The target is a glutathione S-transferase family protein from Pseudomonadota.

Target sequence: MITLYHSVSARSFRPLWTLEELGLRHGIDYELRMLPFPPRVHCREYLAINPLGTVPAFFDGDVRMTESAAICQYLVSRHAPSPLEVKPDEPAYGAWLNWLYFGEATLTFPQTLVLRYRHMEPEERRLPQAAEDYQKWFLARLRAVDAALPGCEYLCADRFT

Starting minibinder sequence: MEELTLKEDIDKEMKFIEEIFDEEFKKEIERIADNHGSNFEEGSYEKKAFKLQLIYGQNPKKR

This is the structural model for those sequences.
Amino acid sequence: MITLYHSVSARSFRPLWTLEELGLRHGIDYELRMLPFPPRVHCREYLAINPLGTVPAFFDGDVRMTESAAICQYLVSRHAPSPLEVKPDEPAYGAWLNWLYFGEATLTFPQTLVLRYRHMEPEERRLPQAAEDYQKWFLARLRAVDAALPGCEYLCADRFT
Amino acid sequence: MEELTLKEDIDKEMKFIEEIFDEEFKKEIERIADNHGSNFEEGSYEKKAFKLQLIYGQNPKKR
Repeated sequence: MITLYHSVSARSFRPLWTLEELGLRHGIDYELRMLPFPPRVHCREYLAINPLGTVPAFFDGDVRMTESAAICQYLVSRHAPSPLEVKPDEPAYGAWLNWLYFGEATLTFPQTLVLRYRHMEPEERRLPQAAEDYQKWFLARLRAVDAALPGCEYLCADRFT
Repeated sequence: MEELTLKEDIDKEMKFIEEIFDEEFKKEIERIADNHGSNFEEGSYEKKAFKLQLIYGQNPKKR
């Protein structure tokens, strides 16, 4: 049984989207557990499930995962054959891996700093310059994504991944 | 816990993005979406999904 813990505004959107794109049905093929964001502050009982207090938290039987990119890779590989997976022997495999981890490490990480220091911290603890800098860095990285899109219908393998 | 459809989640995600980020960010996301998904109607689910896929680093399908 697959269970995904998710909060609006978090990287857990990525595994949720992947479940739906694979054709897995909420309430039938997987359970979705909605949490207030951030759950370590607004739902402290969640720490018994995930001591990191982060989302996503993903369960598939005895498998427990917390990294959104790893969860997406796990799901795509486990529900093969799938057009979402690029296999290791395909020419686009390296690009596929790179885009998969780029989304988590390079795009979404600056967003958490903007969120924290512009909106989540008490006003006296906010860091407007840090929020501005990380938003600029996020936009710069989005422009790199923008530049990659005109060359194909999808970022890798010329198919949805 | 509240049960949520993907479409409802996308609407909530977009509202959150609009509250957190400034006008420069929103303008740039809109520009990128228009450049690569020009057939989307303003405010449509498809355009919102495309924008969220860009923001979260999912590989968006052009339409």

All structures and binding changes described here are computed predictions, and none has been confirmed by measurement.

The first variant carries F21N and Q58V, and its predicted binding is about the same as the starting design's. Binder loop residue F21 lies against target Q111, V114 and Q135, whereas asparagine finds no steady partner. At binder position 58, valine gives up a hydrogen bond to target R14 but stays against R14 and W17 and adds F13. A gain there may offset a loss at 21, though neither replacement is tested alone. The starting design remains the incumbent, the best design so far.

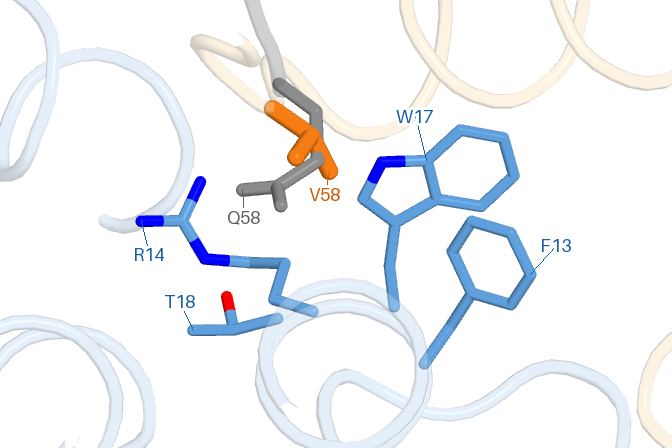
Q58V is shown near target F13, R14 and W17, with the old side chain gray, the new one orange and target residues blue. Only one of the repeated predictions is pictured each time, with dashes for its possible hydrogen bonds; only those that persist from model to model count as bonds in the text.

The pair D22Y and Y56Q is predicted to underperform the incumbent. Binder D22 hydrogen-bonds to target Q135, while Y56, in helix 3, touches target A10 and F13 and bonds to R14 through its backbone. The variant cannot be placed confidently on the target, so its contacts are unknown. Losing either the carboxylate at 22 or the ring at 56 could be responsible, and both replacements are dropped.

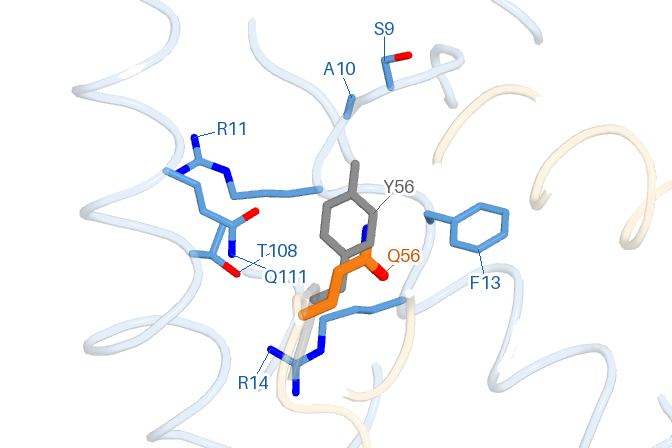
Y56Q is shown among target residues including A10, F13 and R14.

Our model suggests that L52W hinders recognition of the target. In binder helix 3, L52 rests against target F13, and with tryptophan there no reliable complex emerges. Both side chains are hydrophobic, so the likely difficulty is fitting the larger, rigid indole into the space. Leucine stays.

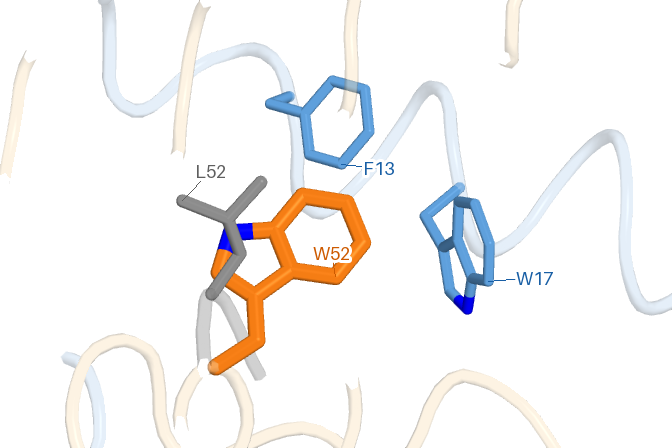
L52W is shown beside target F13 and W17.

With the change to E19Q and E24D, the binder's predicted hold is neither tighter nor looser. Binder position 19, in helix 1, only grazes target H119 with either side chain. In helix 2, E24 brushes target L139, and the shorter aspartate has no lasting contact. Binder N35 also loses its hydrogen bond to target D146. These interactions appear peripheral, and the incumbent stands.

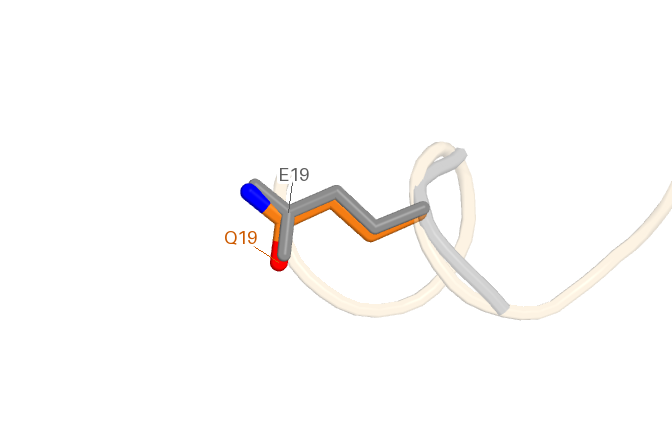
E19Q is shown with no target residue close enough to draw.

Per the model, binding after F16K and F21S moves downward. Binder F16, in helix 1, covers target S9 and L115, close to where F21 meets target Q111, V114 and Q135. Making both polar leaves no dependable binding geometry. Since the first variant tolerates losing F21 alongside Q58V, suspicion falls on F16K or on removing both rings together. Neither replacement is kept.

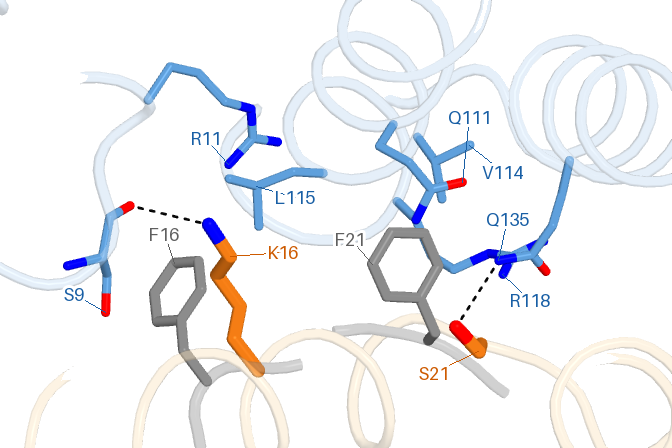
F16K and F21S are shown with target residues including S9, Q111, V114, L115 and Q135.

Modified through Y56E and G57L, the binder falls in predicted affinity. Glutamate puts a charge where the Y56 ring meets target A10 and F13. Binder G57, just past helix 3, lightly touches target R14, W99, G103 and L107, so leucine may crowd that space or strain a turn that suits glycine. The complex is too uncertain to separate these explanations, and the incumbent is unchanged.

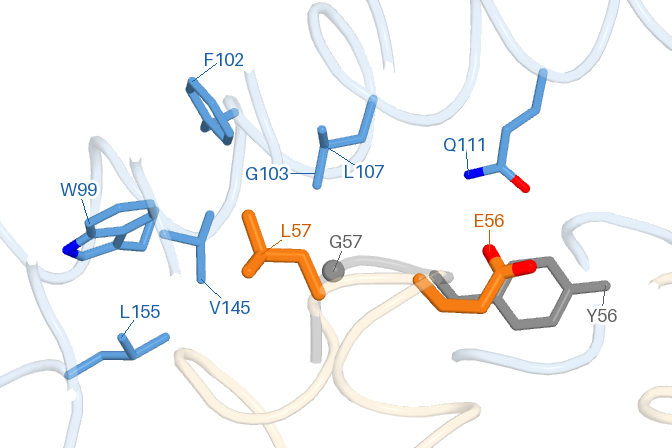
Y56E and G57L are shown with target residues including W99, G103, L107 and Q111.

The variant with E19D and I20P shows diminished predicted binding and is set aside. Binder E19 hardly reaches target H119, but I20 leans on L115 and H119 and makes a backbone hydrogen bond to the latter. No trustworthy complex is obtained. Proline lacks the amide hydrogen a helix uses and may distort the end of helix 1, although a contribution from E19D cannot be excluded.

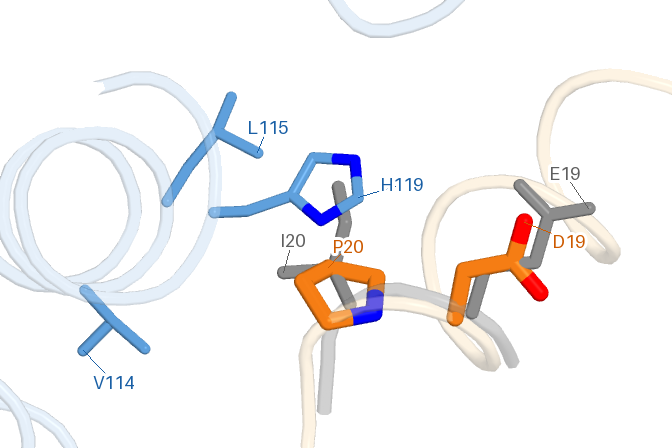
E19D and I20P are shown near target V114, L115 and H119.

Set against the incumbent, E3D roughly matches it in predicted binding. Binder E3, near the start of helix 1, has no stable partner, while aspartate touches target E20 and brings two negative charges together. Elsewhere, binder T5 gains a hydrogen bond to target H26, and binder I10 reaches target W17. These gains may balance the repulsion, and the replacement is not carried forward.

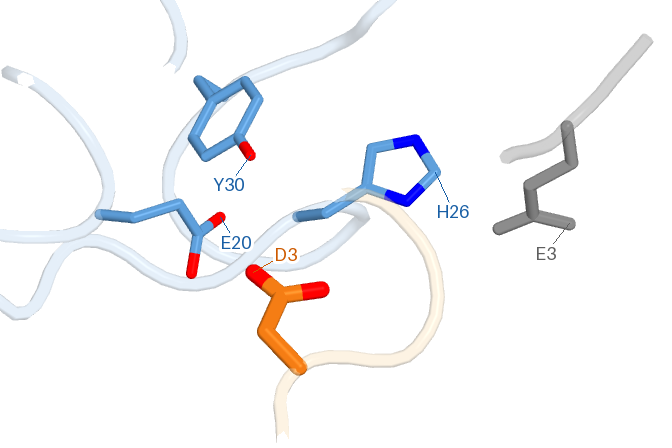
E3D is shown near target E20, H26 and Y30, with the old binder laid onto the new pose.

Our model suggests that L4T with K61M has little effect on recognition. Binder L4 makes no consistent contact, whereas threonine meets target L32. In the binder's tail, methionine at 61 lies on target W99 in place of lysine's contact with Y154. Binder D9 and I10 pick up target F13, but binder L6 leaves target L16, and binder N59 loses a hydrogen bond to the backbone of target L155. This looks like an even trade, and the incumbent stays.

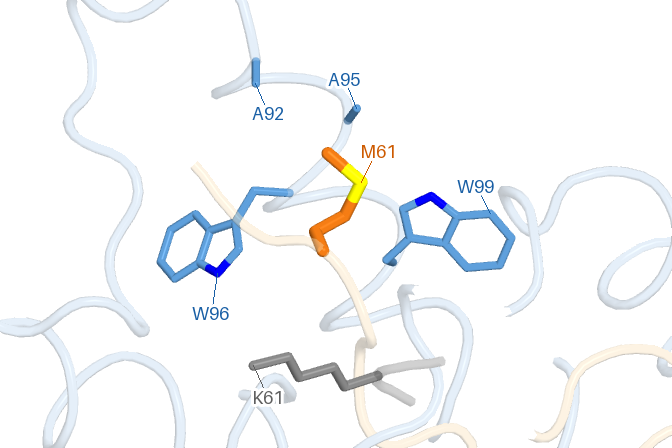
K61M is shown near target A92, A95, W96 and W99, with the old binder laid onto the new pose.

The change to F21W and Q58L makes the predicted hold tighter. Binder W21 keeps target Q111 and V114 and exchanges Q135 for the nonpolar L115. Binder L58 gives up glutamine's hydrogen bond to target R14 and sits against F13, R14 and W17. Binder D22 also gains a salt bridge to target R118, and binder L6 and I10 reach target F13, though I20 and F25 lose some packing. Valine at 58 touches the same residues in the first variant without a net gain, so the difference may lie in the large ring at 21, the longer leucine, or both. This variant becomes the incumbent.

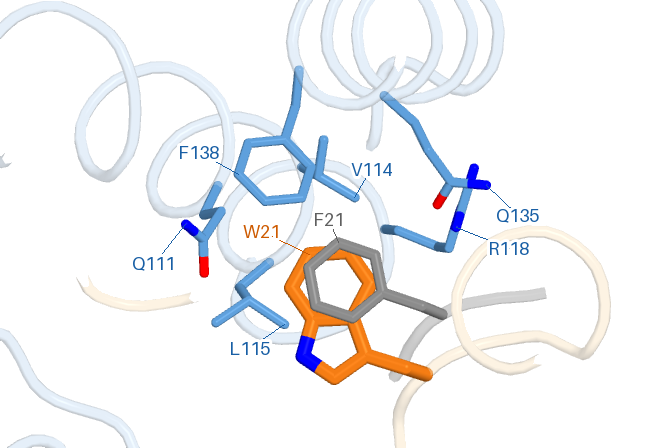
F21W is shown among target residues including Q111, V114, L115 and R118.

Per the model, binding after I32W and K61H moves sharply downward. Binder I32, in helix 2, fits against target L142 and D146, while binder K61 touches target Y154. The variant has no convincing placement. Because position 61 accepts methionine in an earlier pair, an oversized tryptophan at 32 is the likelier cause. Both replacements are discarded.

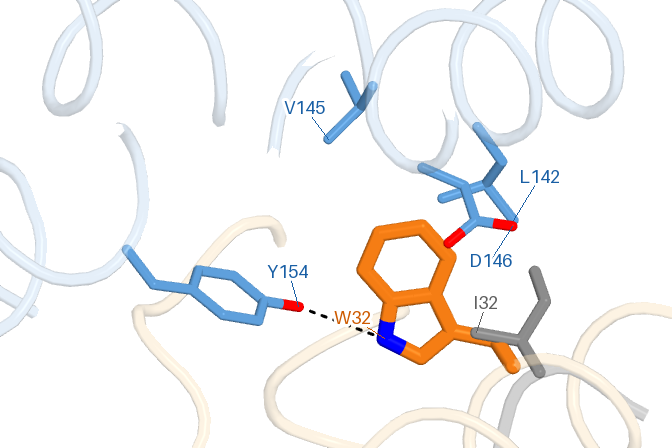
I32W is shown beside target L142, V145, D146 and Y154.

When the binder is modified through H36F and Y56V, its predicted affinity falls steeply. Binder H36, in helix 2, hydrogen-bonds to the side chain and backbone of target D146, which a phenyl ring cannot do. Valine, in turn, is probably too short to replace Y56 across target S9, F13 and R14. With no reliable complex to inspect, either loss could explain the result, and the incumbent is retained.

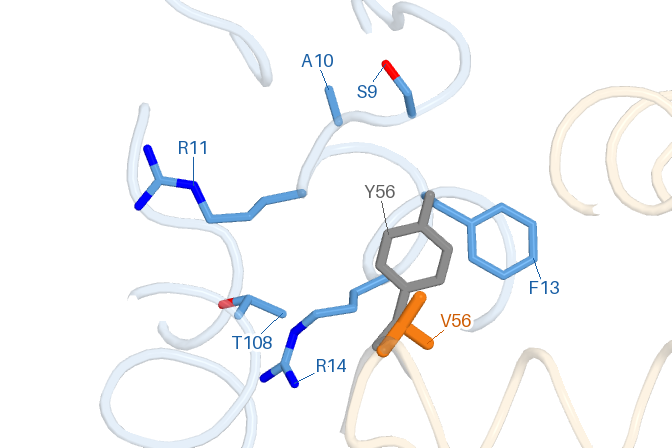
Y56V is shown with target residues including S9, F13 and R14.

The variant with E3Y and T5K shows enhanced predicted binding. Neither original helix 1 residue holds a steady contact, but Y3 reaches target F160, and K5 lies along target E20 and H26. An aromatic partner for F160 and a more positive charge near E20 are both plausible benefits, though no salt bridge is modelled for K5. Binder I10, F16 and W21 add contacts with target W17, V8 and Q135, respectively, while binder L6 and D9 lose some of theirs. Both replacements join F21W and Q58L in the incumbent.

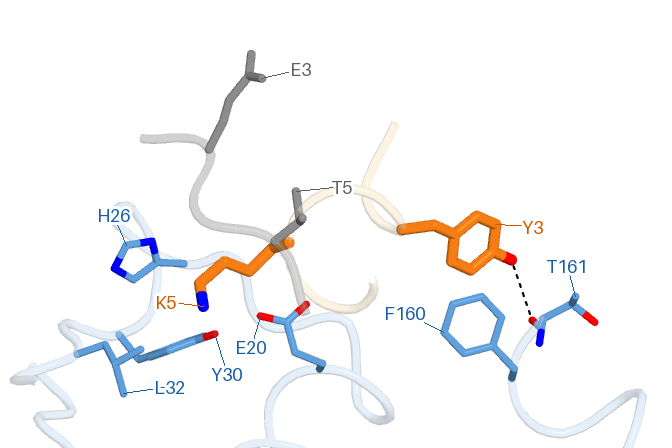
E3Y and T5K are shown with target residues including E20, H26 and F160.

The pair L54K and N59H is predicted to underperform the incumbent by a wide margin. Binder L54, in helix 3, contacts target L142, and loop residue N59 now rests on target W99. The variant's binding geometry is unresolved. Placing a lysine charge against leucine is probably costly, but histidine may also fit poorly at 59. Neither is adopted.

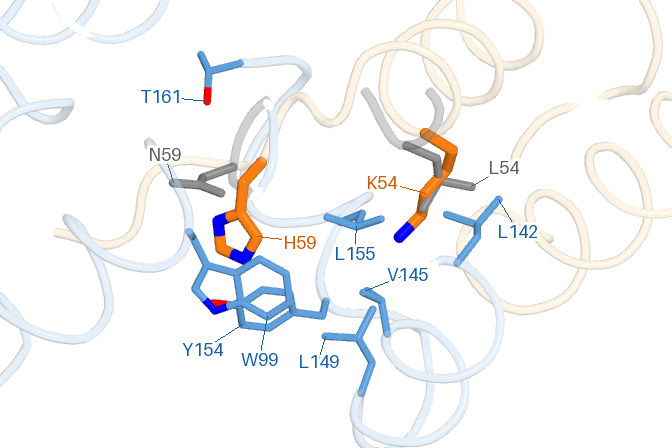
L54K and N59H are shown with target residues including W99, L142 and Y154.

Our model suggests that Y56F with G57D greatly hinders recognition, leaving no credible complex. Phenylalanine retains the ring that binder Y56 lays against target S9, F13 and R14, losing only the hydroxyl. Aspartate adds bulk and charge where binder G57 skims target R14, W99, G103 and L107. Together with the earlier G57L pair, this suggests a need for glycine, although both variants also alter Y56. The incumbent keeps both original residues.

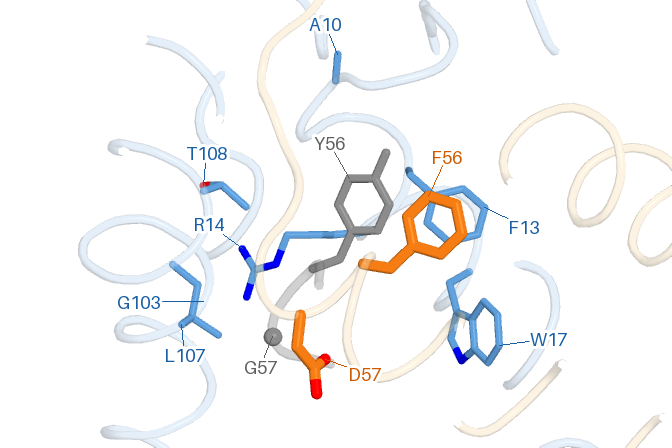
Y56F and G57D are shown near target F13, R14, G103 and L107, with the variant laid onto the earlier design's pose.

With the change to F50R and I55V, the predicted hold is much looser. In helix 3, F50 has no persistent target contact, and I55 bonds to target Q111 through its backbone, as valine also could. These contacts do not explain the result, and the variant cannot be positioned with confidence. The binder's own packing may be disturbed, and the pair is dropped.

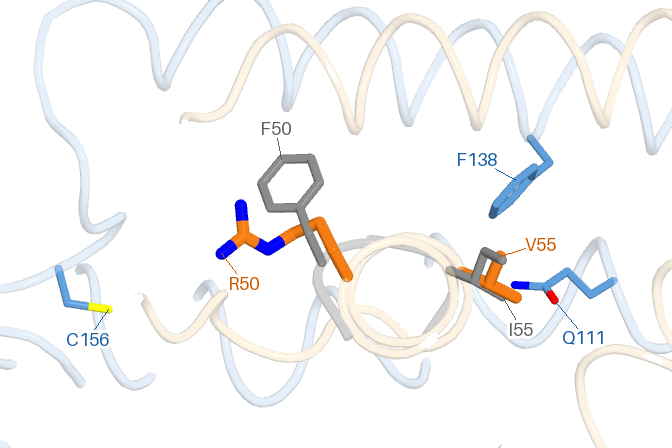
F50R and I55V are shown with target Q111, F138 and C156.

Per the model, binding after N59L moves strongly upward. Where binder N59 touches target W99, leucine settles against W96 and L100. The neighbouring binder backbone gains hydrogen bonds from G57 to target R14 and from L58 to target W99. A flexible aliphatic side chain appears to suit this hydrophobic patch better than a polar amide, and may help seat the whole loop. The gain comes even though binder Q53 loses its packing against target W17 and binder D9 approaches the like-charged target E20. N59L is the only replacement here, so it earns the credit and enters the incumbent.

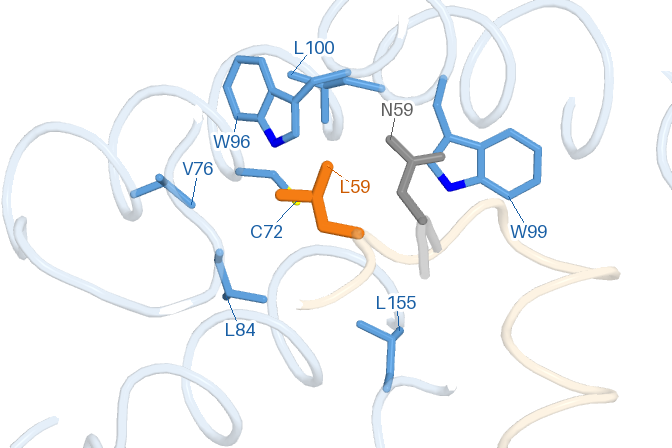
N59L is shown among target residues including W96, W99 and L100.

Modified through F25W and P60V, the binder drops far in predicted affinity. In helix 2, F25 touches only target F138, whereas tryptophan also spreads over Q111, V114, Q135 and L139. Loop residue P60 makes only glancing contacts, while valine lies against target E153 and L155 and forms a backbone hydrogen bond with E153. However, binder W21 loses target V114 and L115. The two tryptophans may compete for one surface, or removing proline may loosen the loop, but the contacts alone do not account for so large a drop. The variant is not kept.

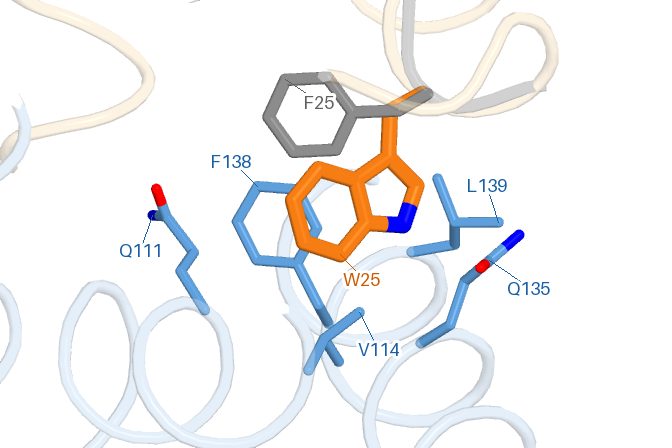
F25W is shown with target Q111, V114, Q135, F138 and L139.

The best design overall carries E3Y, T5K, F21W, Q58L and N59L. It is predicted to bind far better than the starting design, and its interface is modelled with confidence.

Final sequence: MEYLKLKEDIDKEMKFIEEIWDEEFKKEIERIADNHGSNFEEGSYEKKAFKLQLIYGLLPKKR

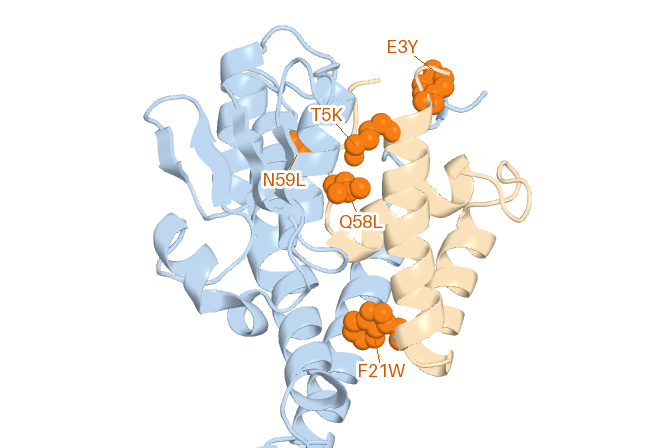
The whole final complex is shown with the target pale blue, the binder pale orange and the side chains that differ from the start as orange spheres.

The predictions favor a binder that brings well-fitted hydrophobic side chains to this target's nonpolar patches. The clearest case is leucine at binder position 59, against target W96 and L100. Tryptophan at 21, over target Q111, V114 and L115, is favored together with leucine at 58, against target F13, R14 and W17. Tyrosine at 3 and lysine at 5 are likewise supported only as a pair. In the final complex, K5 stays by target E20 and H26 while Y3 lies on target R159, so its earlier contact with F160 may not be essential.

The predictions also favor keeping leucine at binder position 52, against target F13. With less certainty, because the evidence comes from paired replacements, they favor aromatic rings at 16 and 56 near target S9, isoleucine at 20 by target H119, and aliphatic residues at 32 and 54 against target L142. The same holds for the binder's F25, F50, I55, G57 and P60, and for its polar anchors, D22 facing target R118 and Q135 and H36 facing target D146. Binder positions 4, 19 and 24 appear more tolerant.

The changes to avoid, on these predictions, are tryptophan at binder position 52 and probably at 25 and 32, charges at 16, 54, 56 or 57, and proline at 20. Added contacts alone do not ensure better predicted binding, so a larger side chain is most promising where it leaves its neighbours' hold on the target largely intact.